The target is ribonuclease VapC from Glycomyces.

Target sequence: MIVLDTNVISEISNPNGNERVYTWFGYLSKRKTAVTAVTVGEAWEGIVRLDEGARRKRLTDDFEGMLQEFFSGRVLPYDHAAAQHYAIISVKRSAAGLPIDKPDAQIAAICAARGFTLATRNIKDFIGTGIELINPWE

Starting nanobody, numbered sequentially along the chain: QVQLVESGGGLVQPGGRLRLSCAASGFTLSIYSMQWYRQSPGTERELVAAIRISDGRTDYGDSVKGRFTISRDNAKTTVYLEMNSLKPEDTATYYCSALVLFAEYWGRGTQVTVSS

Modelled complex:
């Protein structure tokens, strides 16, 4: 299972996006990809910031439908097991002088709790978290 | 590589009709939905029509209900906007958009002018 970080999703969705990332993603099975609730929360935040109106309502409805179609059962929660891994990751990174942002630590913790690989451009942000990392740009 | 290309815009008299097309290419992921928006100078973009690619469910802006129809081809790579009973108020740049994952893609737009 490969968990897609926000920057991978943004790149795939960018009309000027990196062709290597598109090609890499094009070889993946839909069933082999997942996203975290942290990333989904960021996307919802973007929709909620829009002014009330037809566009916001439509994006709200379509985003629900899209999550169900693409990621049914593969929107990974920040649960109790992830919370235990978050604490370990946070303390280890802080002790190494390389503090990790809370959302990134939560994403890493979700991956660690399940033994899943994280696809991200920002490999350096996740070094020492104990999870397997893929950089689709390389 | 990823593109949305609008076509079919032009000058038409009031009461006339036009058909707009939006061709999607270069998408490695399935497009969830496609939409038409329009914008006149000095205004915000407004939703004209939307279609969910998987099942064909449609939605329309109030100002165009009954006059405009959105549809898709069988390959689900092109959407159309059939515009009937055109009014001067329909004069705008019409933009196609596509929702893929968490992002909207936009075309460059096509001009529709309704004038005598």
């Amino acid at each position: 299972m490969i968990v897609l970080d926000t920057n991978v999703i943004s790149e795939i969705s960018n009309p000027n996006g990196n062709e290597r990332v598109y090609t890499w993603f094009g070889y993946l099975s839909k069933r082999k990809t997942a996203v975290t609730a942290v990333t989904v929360g960021e996307a919802w935040e973007g929709i909620v910031r829009l002014d009330e109106g037809a566009r916001r309502k439509r994006l709200t409805d379509d985003f629900e439908g899209m999550l169900q179609e693409f990621f049914s059962g593969r929107v990974l929660p920040y649960d109790h097991a992830a919370a235990q891994h978050y604490a370990i990751i946070s303390v280890k990174r802080s002790a190494a002088g390389l503090p990790i942002d809370k959302p990134d630590a939560q994403i890493a913790a979700i991956c660690a709790a399940r033994g899943f690989t994280l696809a991200t451009r920002n490999i350096k942000d996740f070094i020492g978290t104990g999870i397997e990392l893929i950089n689709p740009w390389e | 590589q990823v593109q949305l290309v609008e076509s079919g815009g032009g000058l038409v008299q009031p009461g006339g009709r036009l058909r707009l097309s939006c061709a999607a290419s270069g998408f490695t992921l399935s497009i969830y939905s496609m939409q038409w928006y329009r914008q006149s100078p000095g205004t915000e973009r407004e939703l004209v029509a939307a279609i969910r690619i998987s099942d064909g469910r449609t939605d329309y802006g109030d100002s165009v209900k009954g006059r405009f129809t959105i549809s898709r081809d069988n390959a689900k790579t092109t959407v159309y906007l059939e515009m009937n009973s055109l009014k001067p108020e329909d004069t705008a740049t019409y933009y196609c958009s596509a929702l893929v994952l968490f992002a909207e893609y936009w075309g460059r737009g096509t001009q529709v002018t309704v004038s005598s």

All structures and changes in binding described here come from computation, not experiment.

## Round 1: F102H

If we make F102H, do we lose predicted affinity? Yes, it falls. The binder's Phe102, in CDR3, sits against a hydrophobic cluster formed by the target's Ile9, Val35, Phe63, Met66 and Leu67. With histidine, the model finds no reliable binding arrangement. The smaller, more polar ring probably suits these nonpolar neighbors poorly, and Phe102 stays.

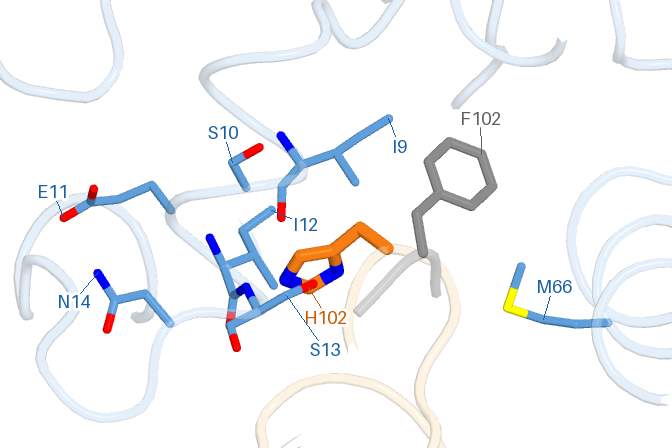
F102H is laid onto the earlier design's pose near Ile9, Ile12, Ser13 and Met66, with the old side chain gray, the new one orange and target residues blue. Throughout, dashed lines are the polar contacts of just the one model drawn; the text counts only contacts that most of the models share.

## Round 2: Y32D and S54E

What's the predicted binding verdict on Y32D with S54E? Unfavorable: weaker binding. Tyr32 in CDR1 lies along the target's helix at Asp62, Gly65, Met66 and Glu69, while Ser54 in CDR2 has no consistent partner. The variant cannot be placed with confidence. Two new negative charges near an acidic surface may be repelled, but neither mutation can be singled out. Both are dropped.

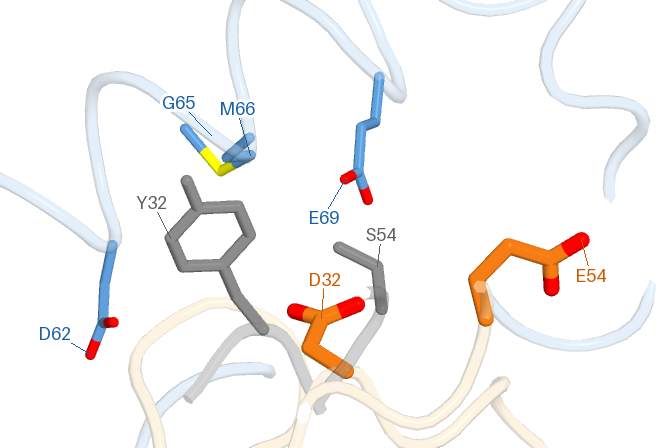
Y32D and S54E are shown with the target's Asp62, Gly65, Met66 and Glu69.

## Round 3: Y32V

Is the Y32V variant a tighter or a looser predicted binder than the best design so far? Looser. Again the model gives no dependable complex. Valine carries no charge, so repulsion cannot be the explanation here. More likely, a short side chain cannot replace the broad ring that covers the target from Asp62 to Glu69. Tyr32 is kept.

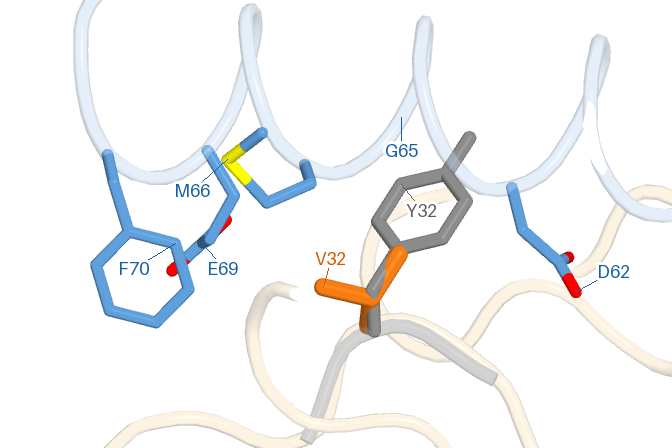
Y32V is shown beside the target's Asp62, Gly65, Met66, Glu69 and Phe70.

## Round 4: A50Y

Does A50Y cost us anything in predicted binding? No, it gains binding. Ala50 in CDR2 only grazes the target's Arg58. Tyrosine rests against Arg58 and Asp62 and hydrogen bonds to Asp62. Its reach and polar tip appear to suit this charged helix, outweighing a lost contact between the binder's Ala103 and the target's Ser13. A50Y is carried forward.

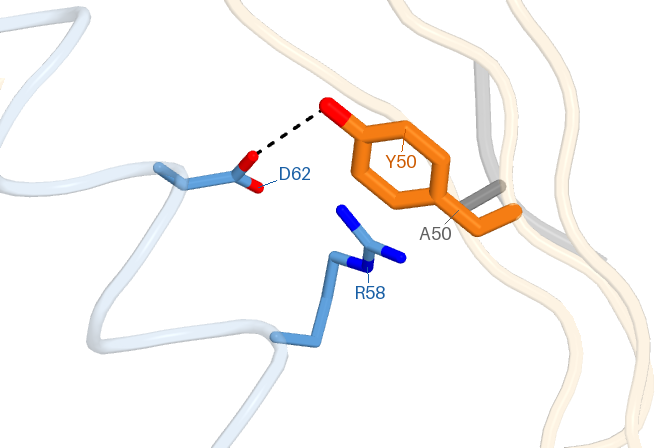
A50Y is shown with the target's Arg58 and Asp62.

## Round 5: L29M

If we make L29M, do we lose predicted affinity? No, it is about the same. Leu29 in CDR1 touches the target's Ile12 and Phe25, and methionine retains only Phe25. Elsewhere, the binder's Val2, Ser30 and Ala103 pick up contacts while its Leu47 loses one. These shifts seem to cancel, and the mutation is not adopted.

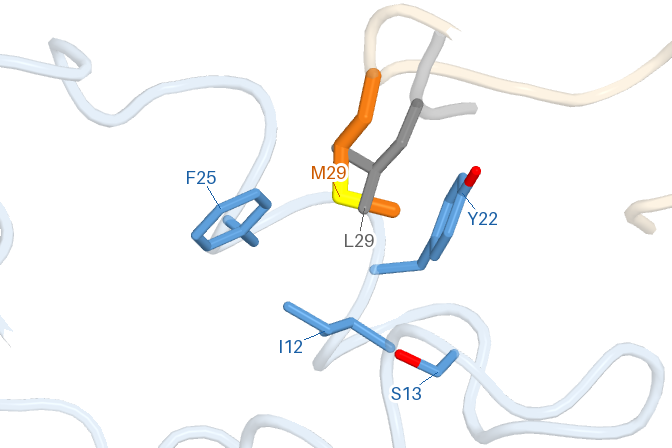
L29M is shown near the target's Ile12, Ser13, Tyr22 and Phe25.

## Round 6: E104M

What's the predicted binding verdict on E104M? Strongly unfavorable: much weaker binding. Glu104 in CDR3 forms a salt bridge with the target's Arg55 and leans on Leu59. Methionine could offer nonpolar contact but cannot pair with arginine, and no credible complex emerges. The charge pair is probably an anchor, so Glu104 remains.

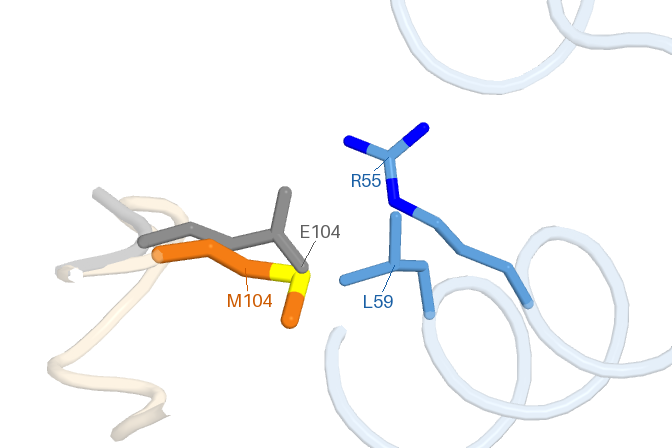
E104M is laid onto the earlier design's pose beside the target's Arg55 and Leu59.

## Round 7: L29E

Is the L29E variant a tighter or a looser predicted binder than the best design so far? Neither; the two are about level. Glutamate gives up this CDR1 position's contacts with the target's Ile12 and Phe25 and finds no lasting replacement. The binder's Phe27 gains the target's Tyr22, while its Val2 loses Pro15. Together with L29M, this suggests that leucine contributes little here. The design is unchanged.

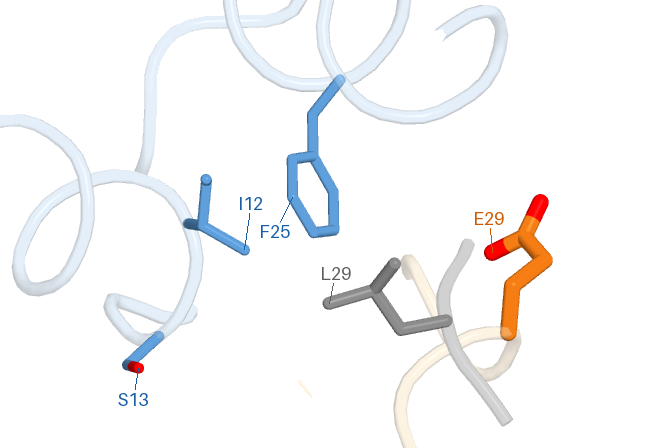
L29E is shown near the target's Ile12, Ser13 and Phe25.

## Round 8: Y50L and L101V

Does combining Y50L and L101V cost us anything in predicted binding? Yes, a great deal. Tyr50 in CDR2 engages the target's Arg58 and Asp62, and Leu101 in CDR3 meets Ile9, Ile12 and Phe70. Leucine at 50 cannot make the hydrogen bond, and valine at 101 has less reach. The variant has no trustworthy pose, and this round cannot divide the blame. Neither mutation is kept.

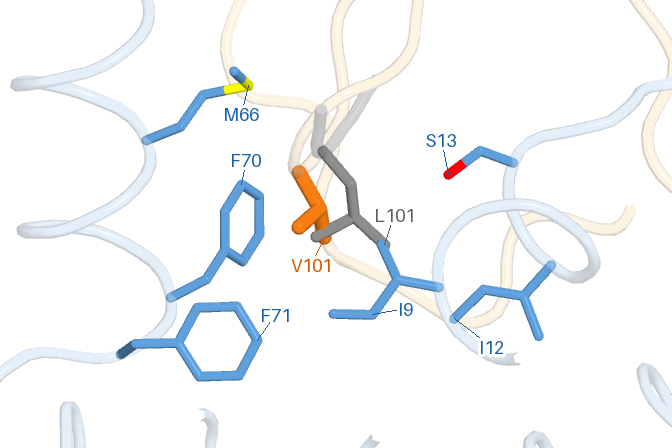
L101V is shown among the target's Ile9, Ile12, Met66, Phe70 and Phe71.

## Round 9: Y105Q

If we make Y105Q, do we lose predicted affinity? No, we gain it. Tyr105 in CDR3 hydrogen bonds to the backbone of the target's Ser13 and Asn14 and lies against both, as well as Pro15. Glutamine keeps only the Ser13 bond and the Pro15 contact. The binder's Phe102 now also reaches the target's Val40, while its Val2, Leu29 and Leu47 each lose a contact. The slimmer side chain may let CDR3 settle better, though the contacts do not clearly explain the gain. Y105Q joins the design.

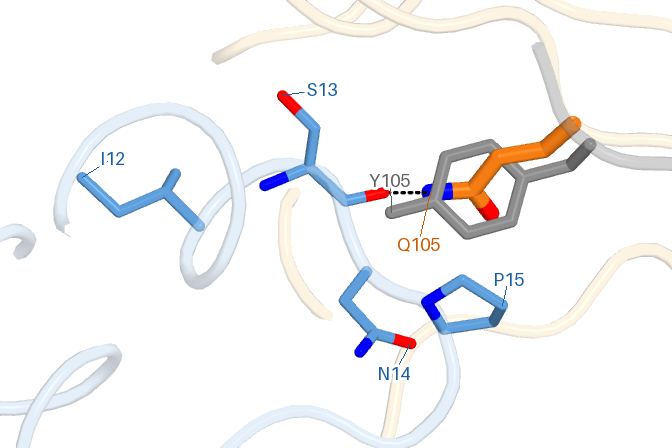
Y105Q is shown with the target's Ile12, Ser13, Asn14 and Pro15.

## Round 10: F102I

What's the predicted binding verdict on F102I? Unfavorable: weaker binding. Isoleucine at this CDR3 position still touches the target's Ile9, Ala43 and Phe63, but loses Val40, Met66 and Leu67. Since histidine also fares worse, the pocket seems to need a side chain that is both large and nonpolar. Phe102 stays.

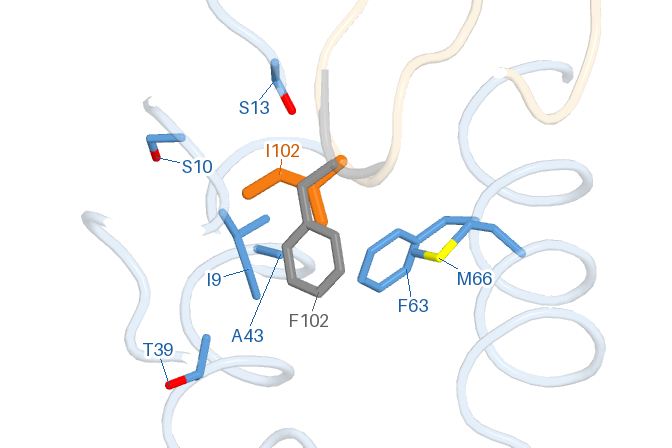
F102I is shown among the target's Ile9, Thr39, Ala43, Phe63 and Met66.

## Round 11: S30Y

Is the S30Y variant a tighter or a looser predicted binder than the best design so far? Tighter. Ser30 in CDR1 only brushes the target's Phe25 and Phe70. Tyrosine reaches Met66, Glu69 and Phe70 and hydrogen bonds to Glu69. A ring with a hydroxyl plausibly suits this mix of nonpolar and acidic side chains. S30Y is carried forward.

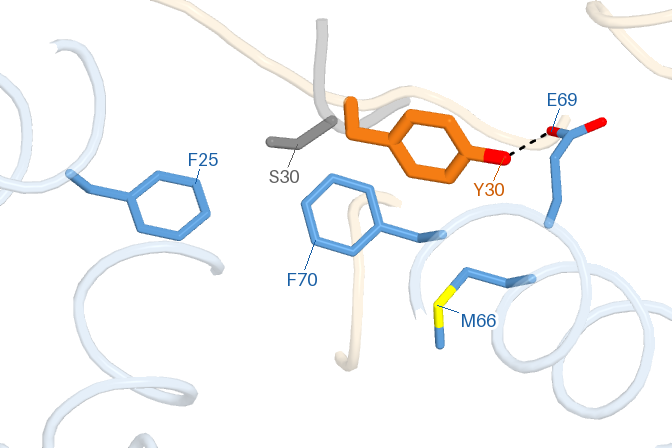
S30Y is shown with the target's Phe25, Met66, Glu69 and Phe70.

## Round 12: L99E

Does L99E cost us anything in predicted binding? Yes, the loss is large. Leu99 in CDR3 rests against the target's Asp62. Glutamate keeps that contact but brings two negative charges close together, and their repulsion is the likely cause. The mutation is discarded.

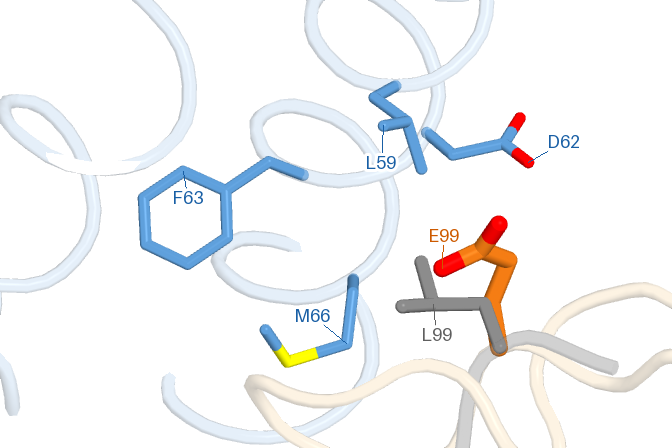
L99E is shown beside the target's Leu59, Asp62, Phe63 and Met66.

## Round 13: S54L

If we make S54L, do we lose predicted affinity? No, it is roughly kept. In the best design so far, Ser54 in CDR2 hydrogen bonds to the target's Glu69. Leucine trades that bond for simple packing, and the binder's Gln1 gains a contact with the target's Tyr22. The bond appears replaceable, but with no clear gain Ser54 remains.

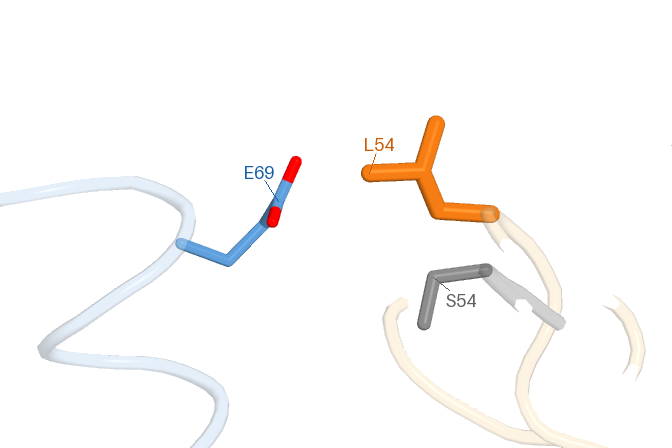
S54L is shown with the target's Glu69.

## Round 14: L29G and L99F

What's the predicted binding verdict on L29G with L99F? Favorable: stronger binding. Leu29 in CDR1 has no stable contact by this stage, whereas Gly29 makes a backbone hydrogen bond to the target's Lys30. In CDR3, Phe99 extends leucine's contact with Asp62 to Leu59, Phe63 and Met66, apparently exploiting the nonpolar surface around the acid.

In the framework, Gln1 gains packing and a backbone hydrogen bond with the target's Tyr22, and Tyr37 gains a hydrogen bond to Arg58. The binder's Asp59 loses its salt bridge with that arginine. Either mutation could account for the improvement, and both are carried forward.

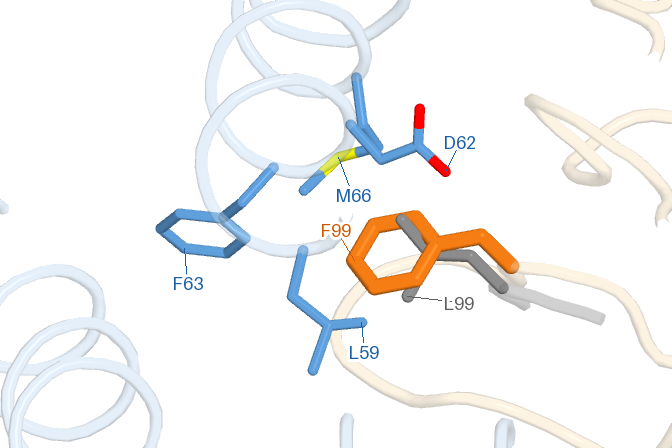
L99F is shown with the target's Leu59, Asp62, Phe63 and Met66.

## Round 15: Y50L

Is the Y50L variant a tighter or a looser predicted binder than the best design so far? Much looser. Without the CDR2 tyrosine that lies against the target's Arg58 and bonds to Asp62, the model cannot settle on a complex. A branched, purely nonpolar side chain probably fits badly by these charges. Y50L may therefore be enough to explain round 8, leaving the effect of L101V unknown. Tyr50 is retained.

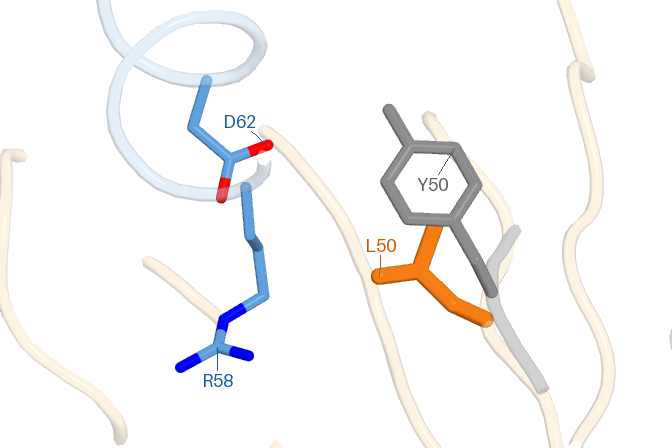
Y50L is shown beside the target's Arg58 and Asp62.

## Round 16: Q35W

Does Q35W cost us anything in predicted binding? Yes, binding weakens. Gln35 in CDR1 now makes only glancing contact with the target's Arg58 and Asp62. Tryptophan presses against Arg58 and hydrogen bonds to Asp62, but the binder's Tyr50 loses its packing against Asp62. The bulky ring may crowd a more valuable neighbor, so Gln35 stays.

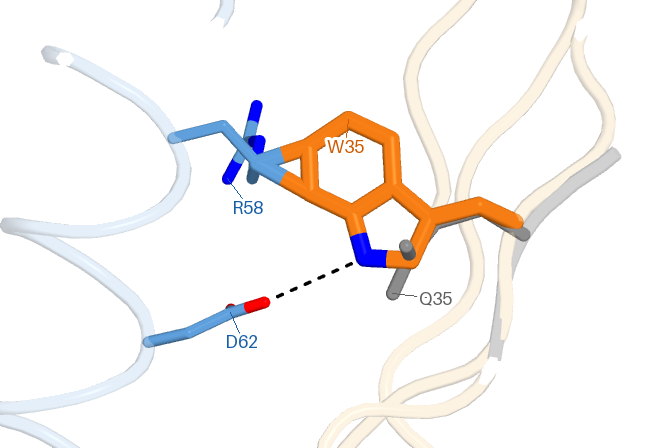
Q35W is shown with the target's Arg58 and Asp62.

## Round 17: F27V

If we make F27V, do we lose predicted affinity? No, it holds about steady. Phe27 in CDR1 touches the target's Ile12, Tyr22, Phe25 and Gly26. Valine keeps Tyr22 and Phe25 and adds a backbone hydrogen bond to Tyr22, which may offset the smaller footprint. The mutation is not adopted.

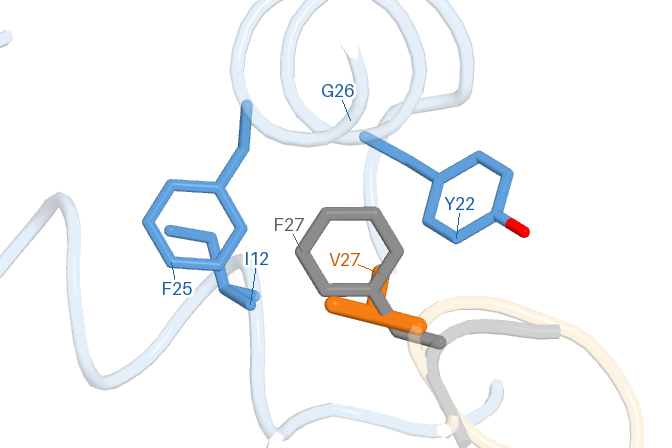
F27V is shown near the target's Ile12, Tyr22, Phe25 and Gly26.

## Round 18: Q35M and L101W

What's the predicted binding verdict on Q35M with L101W? Unfavorable: weaker binding. Met35 in CDR1 lies against the target's Arg58, which glutamine only skims. Trp101 in CDR3 meets the same Ile12, Phe25 and Phe71 as leucine, while the binder's Phe27 loses Phe25. The extra bulk may displace that neighbor without finding new partners, but the two mutations cannot be judged separately. Both are dropped.

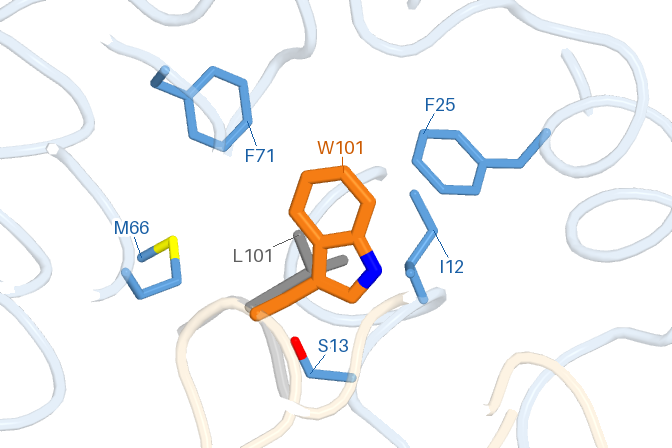
L101W is shown among the target's Ile12, Phe25, Met66 and Phe71.

## What the predictions favor

The best design overall comes from round 14 and carries L29G, S30Y, A50Y, L99F and Y105Q. Its interface is modelled with confidence, and its predicted binding is far stronger than that of the starting nanobody.

Final sequence: QVQLVESGGGLVQPGGRLRLSCAASGFTGYIYSMQWYRQSPGTERELVAYIRISDGRTDYGDSVKGRFTISRDNAKTTVYLEMNSLKPEDTATYYCSAFVLFAEQWGRGTQVTVSS

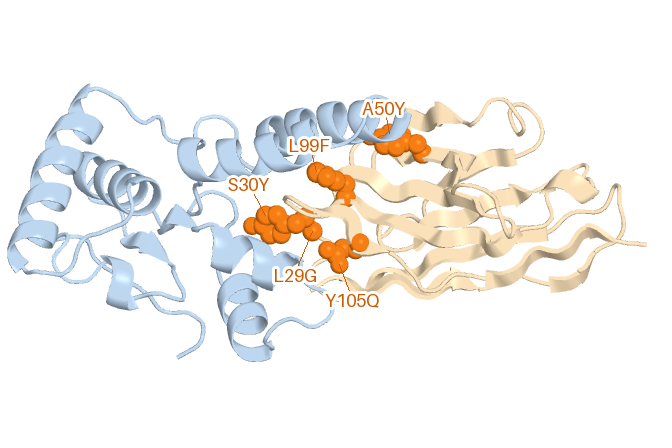
The final complex shows the target in pale blue, the binder in pale orange and side chains that differ from the start as orange spheres.

The predictions favor a nonpolar CDR3 core. The binder's Phe102 fills the pocket lined by the target's Ile9, Val35, Val40, Ala43, Phe63, Met66 and Leu67, where smaller or more polar residues do worse. Leu101 and Phe99 flank it, although Phe99 is tested only together with Gly29.

Along the target's helix from Arg55 to Phe70, they favor an acid at binder position 104, paired with Arg55 and Arg58 in the final model, and tyrosines at 30, 32 and 50. Tyr50 supplies both packing and a hydrogen bond to Asp62. Tyr30 ends up against the target's Phe25, Lys30 and Phe70, so its benefit may owe more to the ring than to the earlier Glu69 bond. At 105, glutamine is preferred to tyrosine for meeting the Ser13 backbone, while binder positions 27, 29 and 54 tolerate the substitutions tried.

The predictions argue against placing a negative charge beside the target's Asp62, removing the charge of the binder's Glu104, shrinking its residues 32, 50 or 102, or adding bulk at 35 that may crowd Tyr50.